The target is a bacterial cysteine-rich protein with a CPXCG motif. Its binding site combines acidic strands with a loop and strand that carry cysteines and a methionine.

Target sequence: MRRFMDGEYDDGMLDIPINCIHCGNEFEIEVEALDGLITLEECCSACMRQNLITYEIKDYAIVRLEVSDPDGDY

The starting design is a helical minibinder of 91 residues: SLYEEAKKKIDMFVKILKDNYGFDEELLKKFAEAYDKDLEEAYEYHKEIAKIIAERGIKDEIIKELFGYISKALRRLIIKEEREKRKKLNQ

Predicted starting complex, target first:
Amino acid sequence: MRRFMDGEYDDGMLDIPINCIHCGNEFEIEVEALDGLITLEECCSACMRQNLITYEIKDYAIVRLEVSDPDGDY
Amino acid sequence: SLYEEAKKKIDMFVKILKDNYGFDEELLKKFAEAYDKDLEEAYEYHKEIAKIIAERGIKDEIIKELFGYISKALRRLIIKEEREKRKKLNQ
């Protein structure tokens, strides 16, 4: 008999609130709650400009969150 | 289904950008075709289109609403695909 059917198949998602680095608009992104350091790009819902989002998940919690401009490397 | 509803939004989104804003038909076609084949590729085209919308300063609220729906749908569909792949690899 299988003792363990983890719930990560059903609802392993987290909502991360982001403040757009360009216009300050607050929007959310939905991500998998998998441990690790992830970098992704997402467009602001208001200004459509790209945000580079780096976050780290540990034990179903966001332990690190940084937002930067993917094109602002100067 | 989320896939079918998002397809309707993509068709509307593409048509408005083409007809009202003169977007490159080839880019819009590649986006729509990618949605049927490779959701990750479609997501990359979607971001490329957003960059152009921002560069041109388009303020159309209908475009923004469609974009937001499509973006959320693509992320959810991609995550669903990745979960199914992981399940198969772990069999």
């Amino acid at each position: 008999m299988r003792r363990f059917m983890d719930g990560e198949y059903d609802d392993g998602m987290l909502d991360i609130p982001i403040n757009c680095i360009h216009c300050g608009n607050e929007f959310e992104i939905e991500v998998e709650a998998l441990d690790g350091l992830i970098t992704l790009e997402e467009c602001c819902s208001a200004c459509m400009r790209q945000n580079l989002i780096t976050y780290e998940i540990k034990d179903y919690a966001i332990v690190r969150l940084e937002v930067s401009d993917p094109d602002g490397d100067y | 289904s989320l896939y079918e509803e998002a397809k309707k939004k993509i068709d509307m989104f593409v048509k408005i950008l083409k007809d009202n804003y003169g977007f490159d038909e080839e880019l819009l076609k590649k986006f729509a075709e990618a949605y049927d084949k490779d959701l990750e590729e479609a997501y990359e085209y979607h971001k490329e289109i957003a960059k152009i919308i921002a560069e041109r300063g388009i303020k159309d609220e209908i475009i923004k609403e469609l974009f937001g729906y499509i973006s959320k749908a693509l992320r959810r569909l991609i995550i669903k695909e990745e979960r199914e792949k992981r399940k198969k690899l772990n069999q």

The binder's third and fourth helices face the target, covering E30, E32 and E42 on the acidic side and C43 and M48 nearby. Nothing here is measured in a lab: the structures and the effect of each swap are computed predictions. Every variant makes two swaps in the binder and is compared with the current lead, the best design up to that point.

We begin on helix 3 with E44->K and K47->F, a pair predicted to be helpful. Position 44 has no stable contact with the target in either form. K47 makes a backbone hydrogen bond to the target's Q50, whereas F47 rests against the target's E42, C43 and Q50, and the binder's A50 loses touch with C43. Ring packing may help, but so may the extra positive charge at 44 near an acidic partner. This variant becomes the current lead.

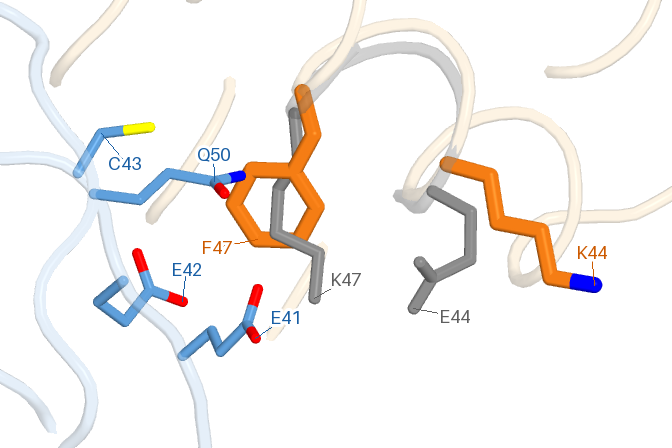
K47->F and E44->K with target E41, E42, C43 and Q50, showing old side chains in gray, new ones in orange and the target's in blue. These views use one predicted model apiece and draw its polar contacts as dashes; the text goes by what most predictions agree on, which may be fewer bonds.

On helix 4, S71->Y with R75->K is predicted to be harmful. Y71 keeps the serine's hydrogen bond to target E42 and adds packing on I29 and E42, while the binder's K64 and K72 pick up target M48 and E28. K75 retains the salt bridge to E42 but drops arginine's hydrogen bond to the E30 backbone. More contacts need not mean a better design, and the lead stands.

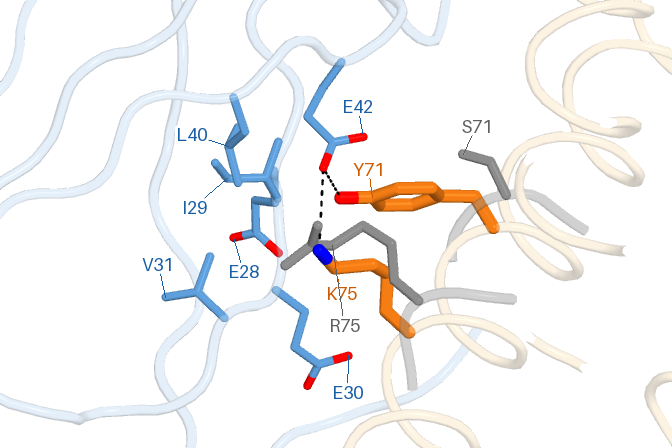
R75->K and S71->Y beside target E28, I29, E30 and E42.

For Y43->K with A54->K, both on helix 3, the prediction is helpful. K43 turns a hydrogen bond with target E42 into a salt bridge, and K54 lies along target M48 and R49, where alanine reaches only M48. The binder's F67, R75 and I79 gain packing on S45, L40 and V31 respectively, though R75 gives up its bond to the E30 backbone. Charge pairing and a longer side chain are both plausible causes. These swaps join the current lead.

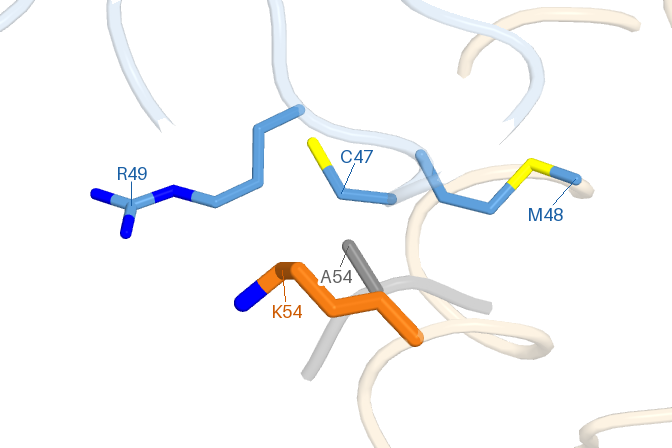
A54->K next to target C47, M48 and R49.

R75->Q with R83->K, both on helix 4, is predicted to be very harmful. In the lead, R75 lies across target E30, L40 and E42 and pairs with the charge of E42. R83 forms a salt bridge with target E32 and a hydrogen bond to the D11 backbone. The variant cannot be placed reliably on the target, so we reason from the old contacts: glutamine has no charge, and lysine lacks arginine's broad hydrogen-bonding tip.

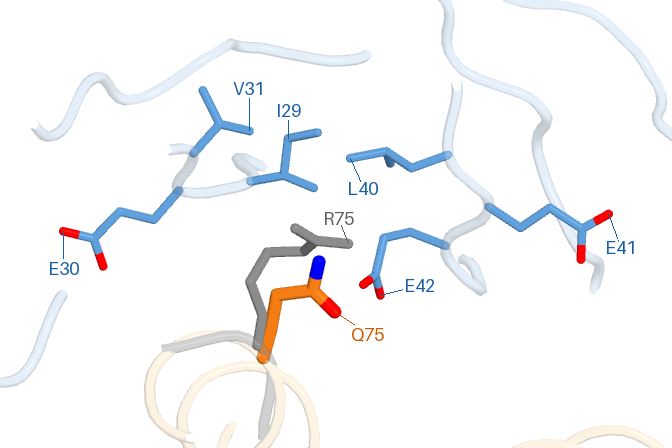
R75->Q among target E30, L40 and E42, with the variant overlaid on the lead's pose.

Back on helix 3, F47->E with A50->Y also comes out as very harmful in the prediction, with no dependable binding arrangement. The lead's F47 packs against target C43 and Q50, and its small A50 touches M48. A glutamate may be repelled by the target's E41 and E42, and a tyrosine may not fit in alanine's space.

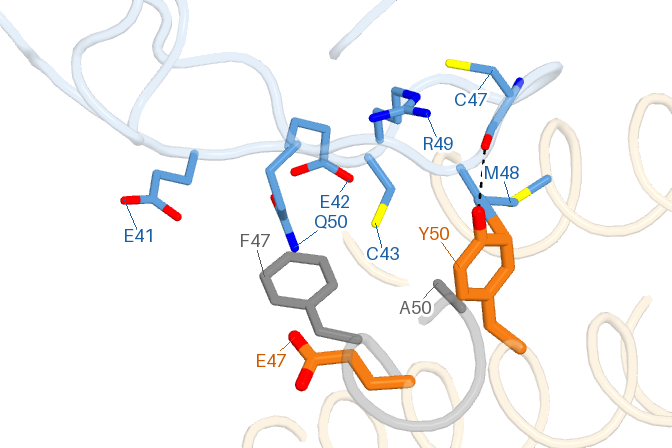
A50->Y and F47->E near target E41, E42, C43, M48 and Q50.

Combining L2->Q with R75->M is predicted to do great harm, and the binder's position becomes uncertain. L2, in a loop at the start of the binder, has no lasting target contact, so suspicion falls on 75. Methionine offers a long chain for packing but no charge for target E42.

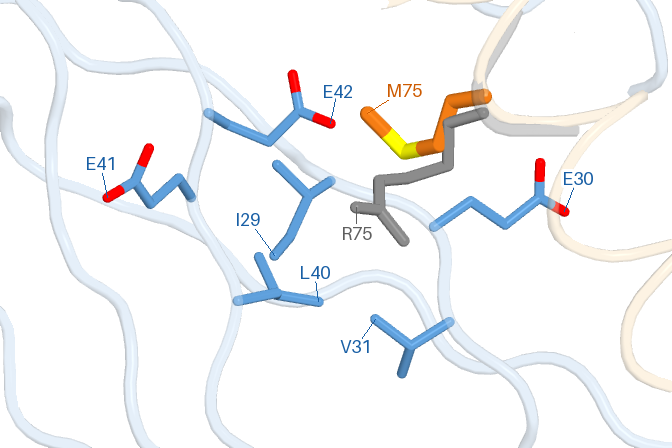
R75->M among target E30, L40 and E42, superimposed on the lead's pose.

K72->Y with R75->I is likewise predicted to be very harmful, yielding no trustworthy complex. K72, on helix 4, only grazes target E28. Isoleucine is short and branched and cannot replace the salt bridge from R75 to target E42. The pair also removes two positive charges facing acidic strands, which may add to the damage.

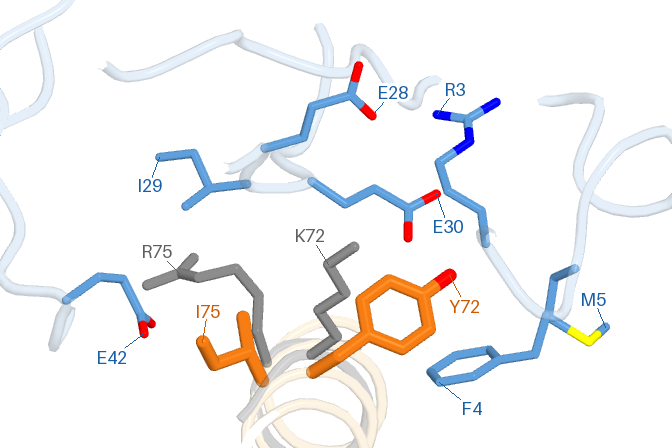
R75->I and K72->Y near target E28, E30 and E42, laid over the lead's pose.

The predicted effect of K54->Q with I79->K is severely harmful, and the docking is unresolved. In the lead, K54 packs against target M48 and R49, and I79 on helix 4 sits on target M13, V31 and E32. Lysine at 79 would put a charge against a partly nonpolar patch, so positive charge may not be welcome everywhere, although the swap at 54 could share the blame.

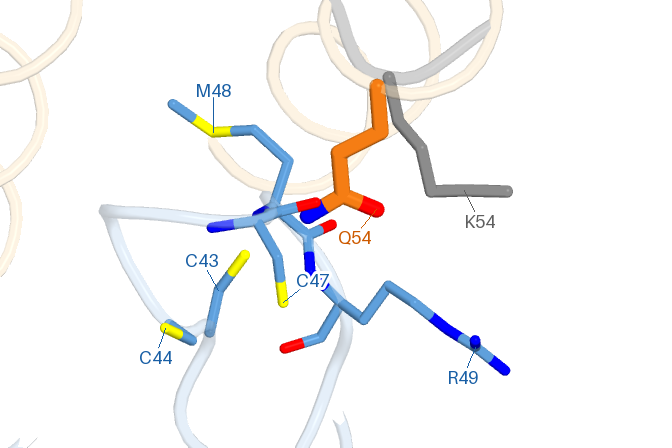
K54->Q beside target C47, M48 and R49, with the variant set onto the lead's pose.

A73->S with R83->K looks conservative, yet is predicted to be very harmful. Position 73, on helix 4, has no settled target contact before or after. K83 still touches target E32 but loses both the salt bridge and the hydrogen bond to the D11 backbone, and the binder's K54 slips off M48. The likely lesson is that arginine's tip can link partners that lysine's single amine cannot.

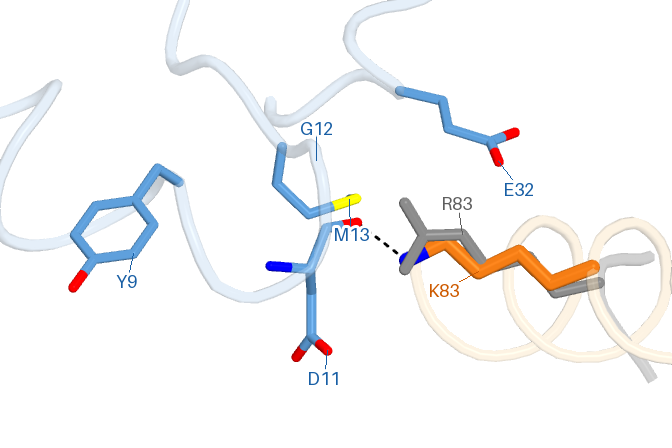
R83->K with target D11, G12, M13 and E32.

With F47->L and R76->K, the prediction is again strongly harmful, and no convincing complex forms. Leucine has less flat surface than F47 to lay on target C43 and Q50. R76, on helix 4, both packs against target E30 and forms a salt bridge with it, which lysine may reproduce poorly. We cannot separate the two effects.

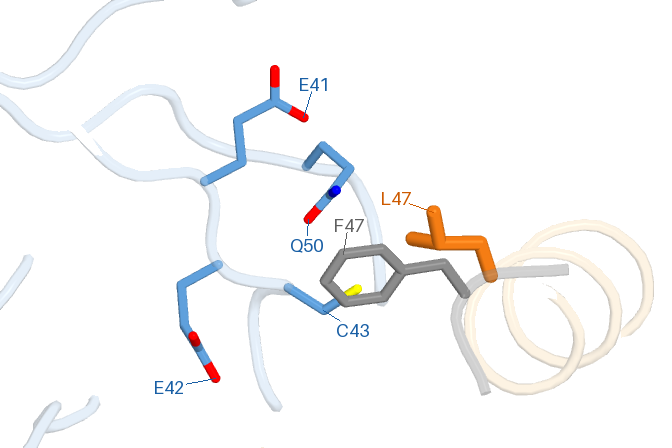
F47->L near target E41, E42, C43 and Q50.

F47->Y together with R75->M is predicted to be very harmful, leaving the binder's placement in doubt. Tyrosine keeps the ring that covers target C43 and Q50, adding only a hydroxyl. Methionine again removes the charge facing target E42, which seems the likelier problem.

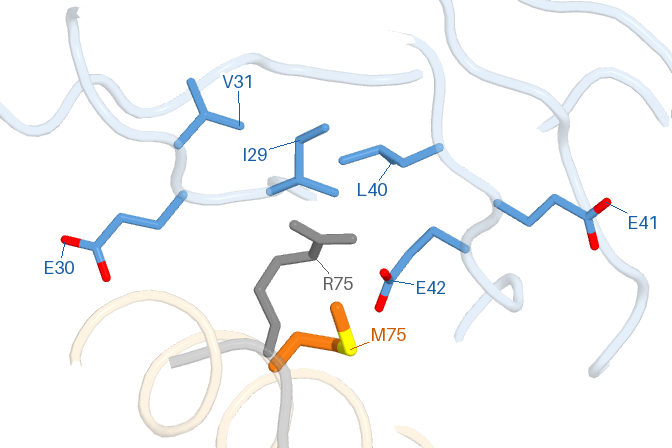
R75->M beside target E30, L40 and E42.

Pairing K54->L with R75->K proves highly harmful in the prediction. L54 still packs against target M48 and R49. K75 touches target E30 and bonds to its backbone, but loses L40 and the E42 salt bridge. The binder's F67, R76 and I79 also lose packing on S45, E30 and V31 respectively. Across both K75 variants, lysine holds either E42 or E30, suggesting that arginine is better at spanning the two strands.

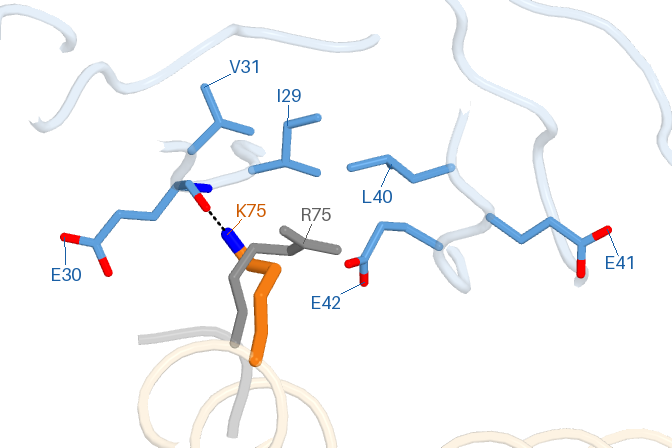
R75->K with target E30, V31, L40 and E42.

Y69->D with R75->V is predicted to be very harmful, with no reliable fit to the target. Y69, on helix 4, makes no persistent target contact, though aspartate could disturb the helix or be repelled by the acidic surface. Valine has neither the reach nor the charge that R75 brings to target E30, L40 and E42.

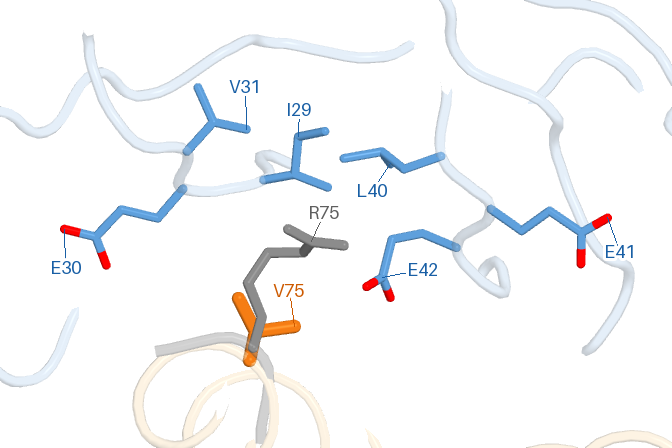
R75->V among target E30, L40 and E42, overlaid on the lead's pose.

Heavy harm is also predicted for K64->M with R75->L, whose orientation on the target is unclear. K64, early in helix 4, touches target A46 and hydrogen-bonds to its backbone. Methionine's side chain cannot donate that bond, and leucine cannot pair with target E42, so two polar links are removed together.

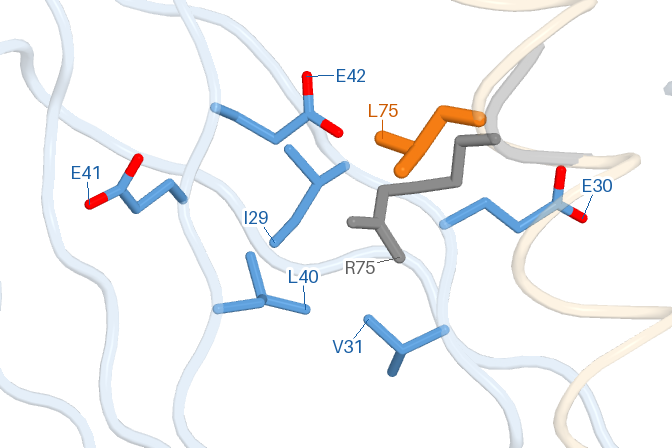
R75->L near target E30, L40 and E42, placed on the lead's pose.

L2->G with K72->A is predicted to be very harmful. G2 brushes target F4, where leucine has no regular contact, and A72 brushes M5 in place of lysine's light touch on E28. The binder's K54 and K64 lose packing on target M48 and A46. These modest changes do not explain so large an effect, a warning that peripheral swaps can matter too.

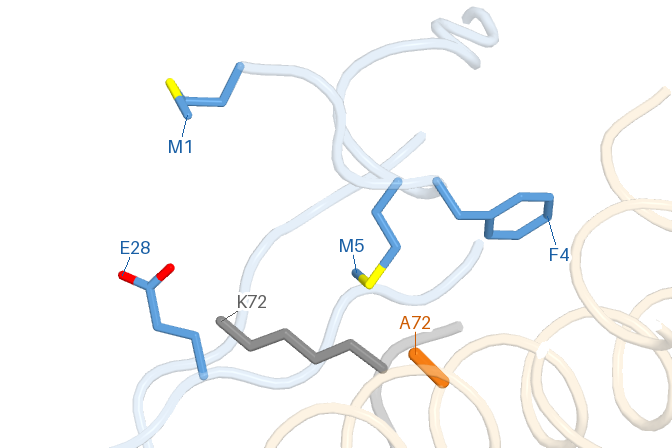
K72->A with target M1, F4, M5 and E28.

For K54->M with R76->Q, the predicted result is very harmful, and the complex is too uncertain to read. Methionine could in principle pack on target M48 and R49 as K54 does, but glutamine cannot keep R76's salt bridge to target E30. The loss of two positive charges may also count.

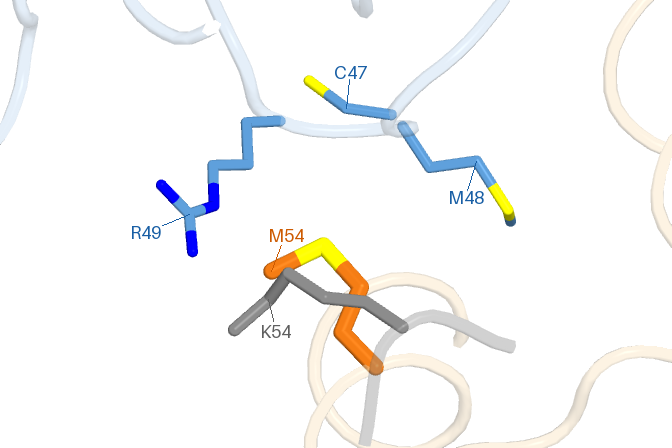
K54->M next to target C47, M48 and R49.

F47->K with K80->L is predicted to be helpful. Position 47 returns to its original lysine, which gives up the ring's packing on target C43, keeps Q50 and now forms a salt bridge with E41. Position 80, on helix 4, has no consistent target contact in either form. The binder's R76 gains a salt bridge to target D11, and its E82 no longer sits close to the like charge of E32. Better charge matching is a reasonable explanation, though neither swap is tested alone. This variant becomes the current lead.

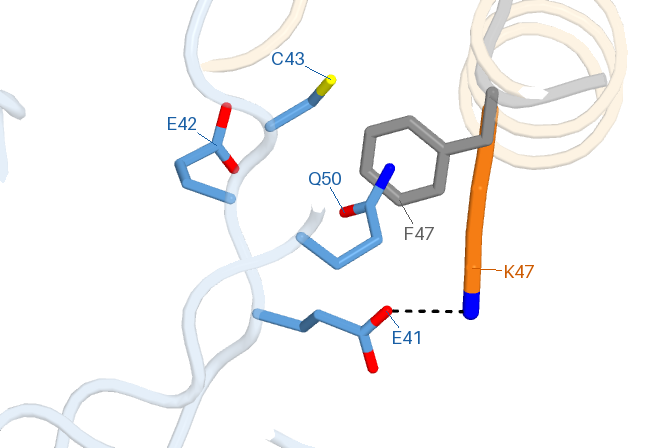
F47->K with target E41, E42, C43 and Q50.

That lead is the best design overall. It carries Y43->K, E44->K, A54->K and K80->L, is predicted to be far better than the start, and has a confidently modelled interface.

Final sequence: SLYEEAKKKIDMFVKILKDNYGFDEELLKKFAEAYDKDLEEAKKYHKEIAKIIKERGIKDEIIKELFGYISKALRRLIILEEREKRKKLNQ

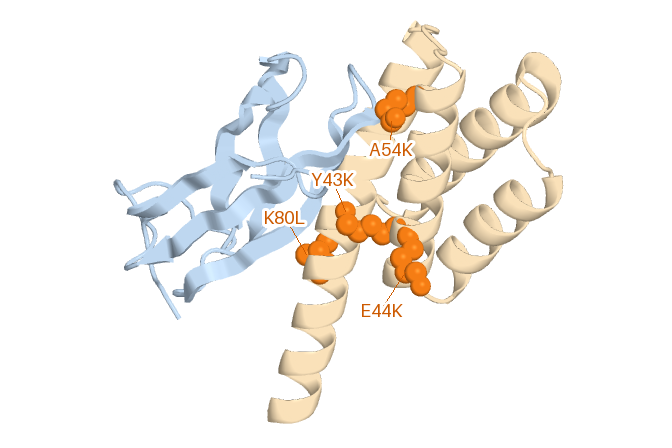
The final complex, with the target in pale blue, the binder in pale orange and side chains that differ from the start as orange spheres.

What does this target want from a binder? The predictions favor long, positive side chains facing its acidic residues. On the binder's helix 4, that means R75 for target E42, R76 for D11 and E30, and R83 and R86 for E32. On helix 3, K43 and K47 pair with target E42 and E41, although phenylalanine is also accommodated at 47. Between these charges, the favored design packs I79 on target M13 and V31, and F67, I53 and the stem of K54 around target M48, with K64 bonding to the A46 backbone.

The predictions argue most consistently against replacing the binder's R75, R76 or R83, even with lysine. They also caution, less cleanly, against an acid at 47, bulk at 50, a charge at 79 and giving up the lysines at 54, 64 or 72. Because every swap comes with a partner, these preferences are inferences from the pattern across variants.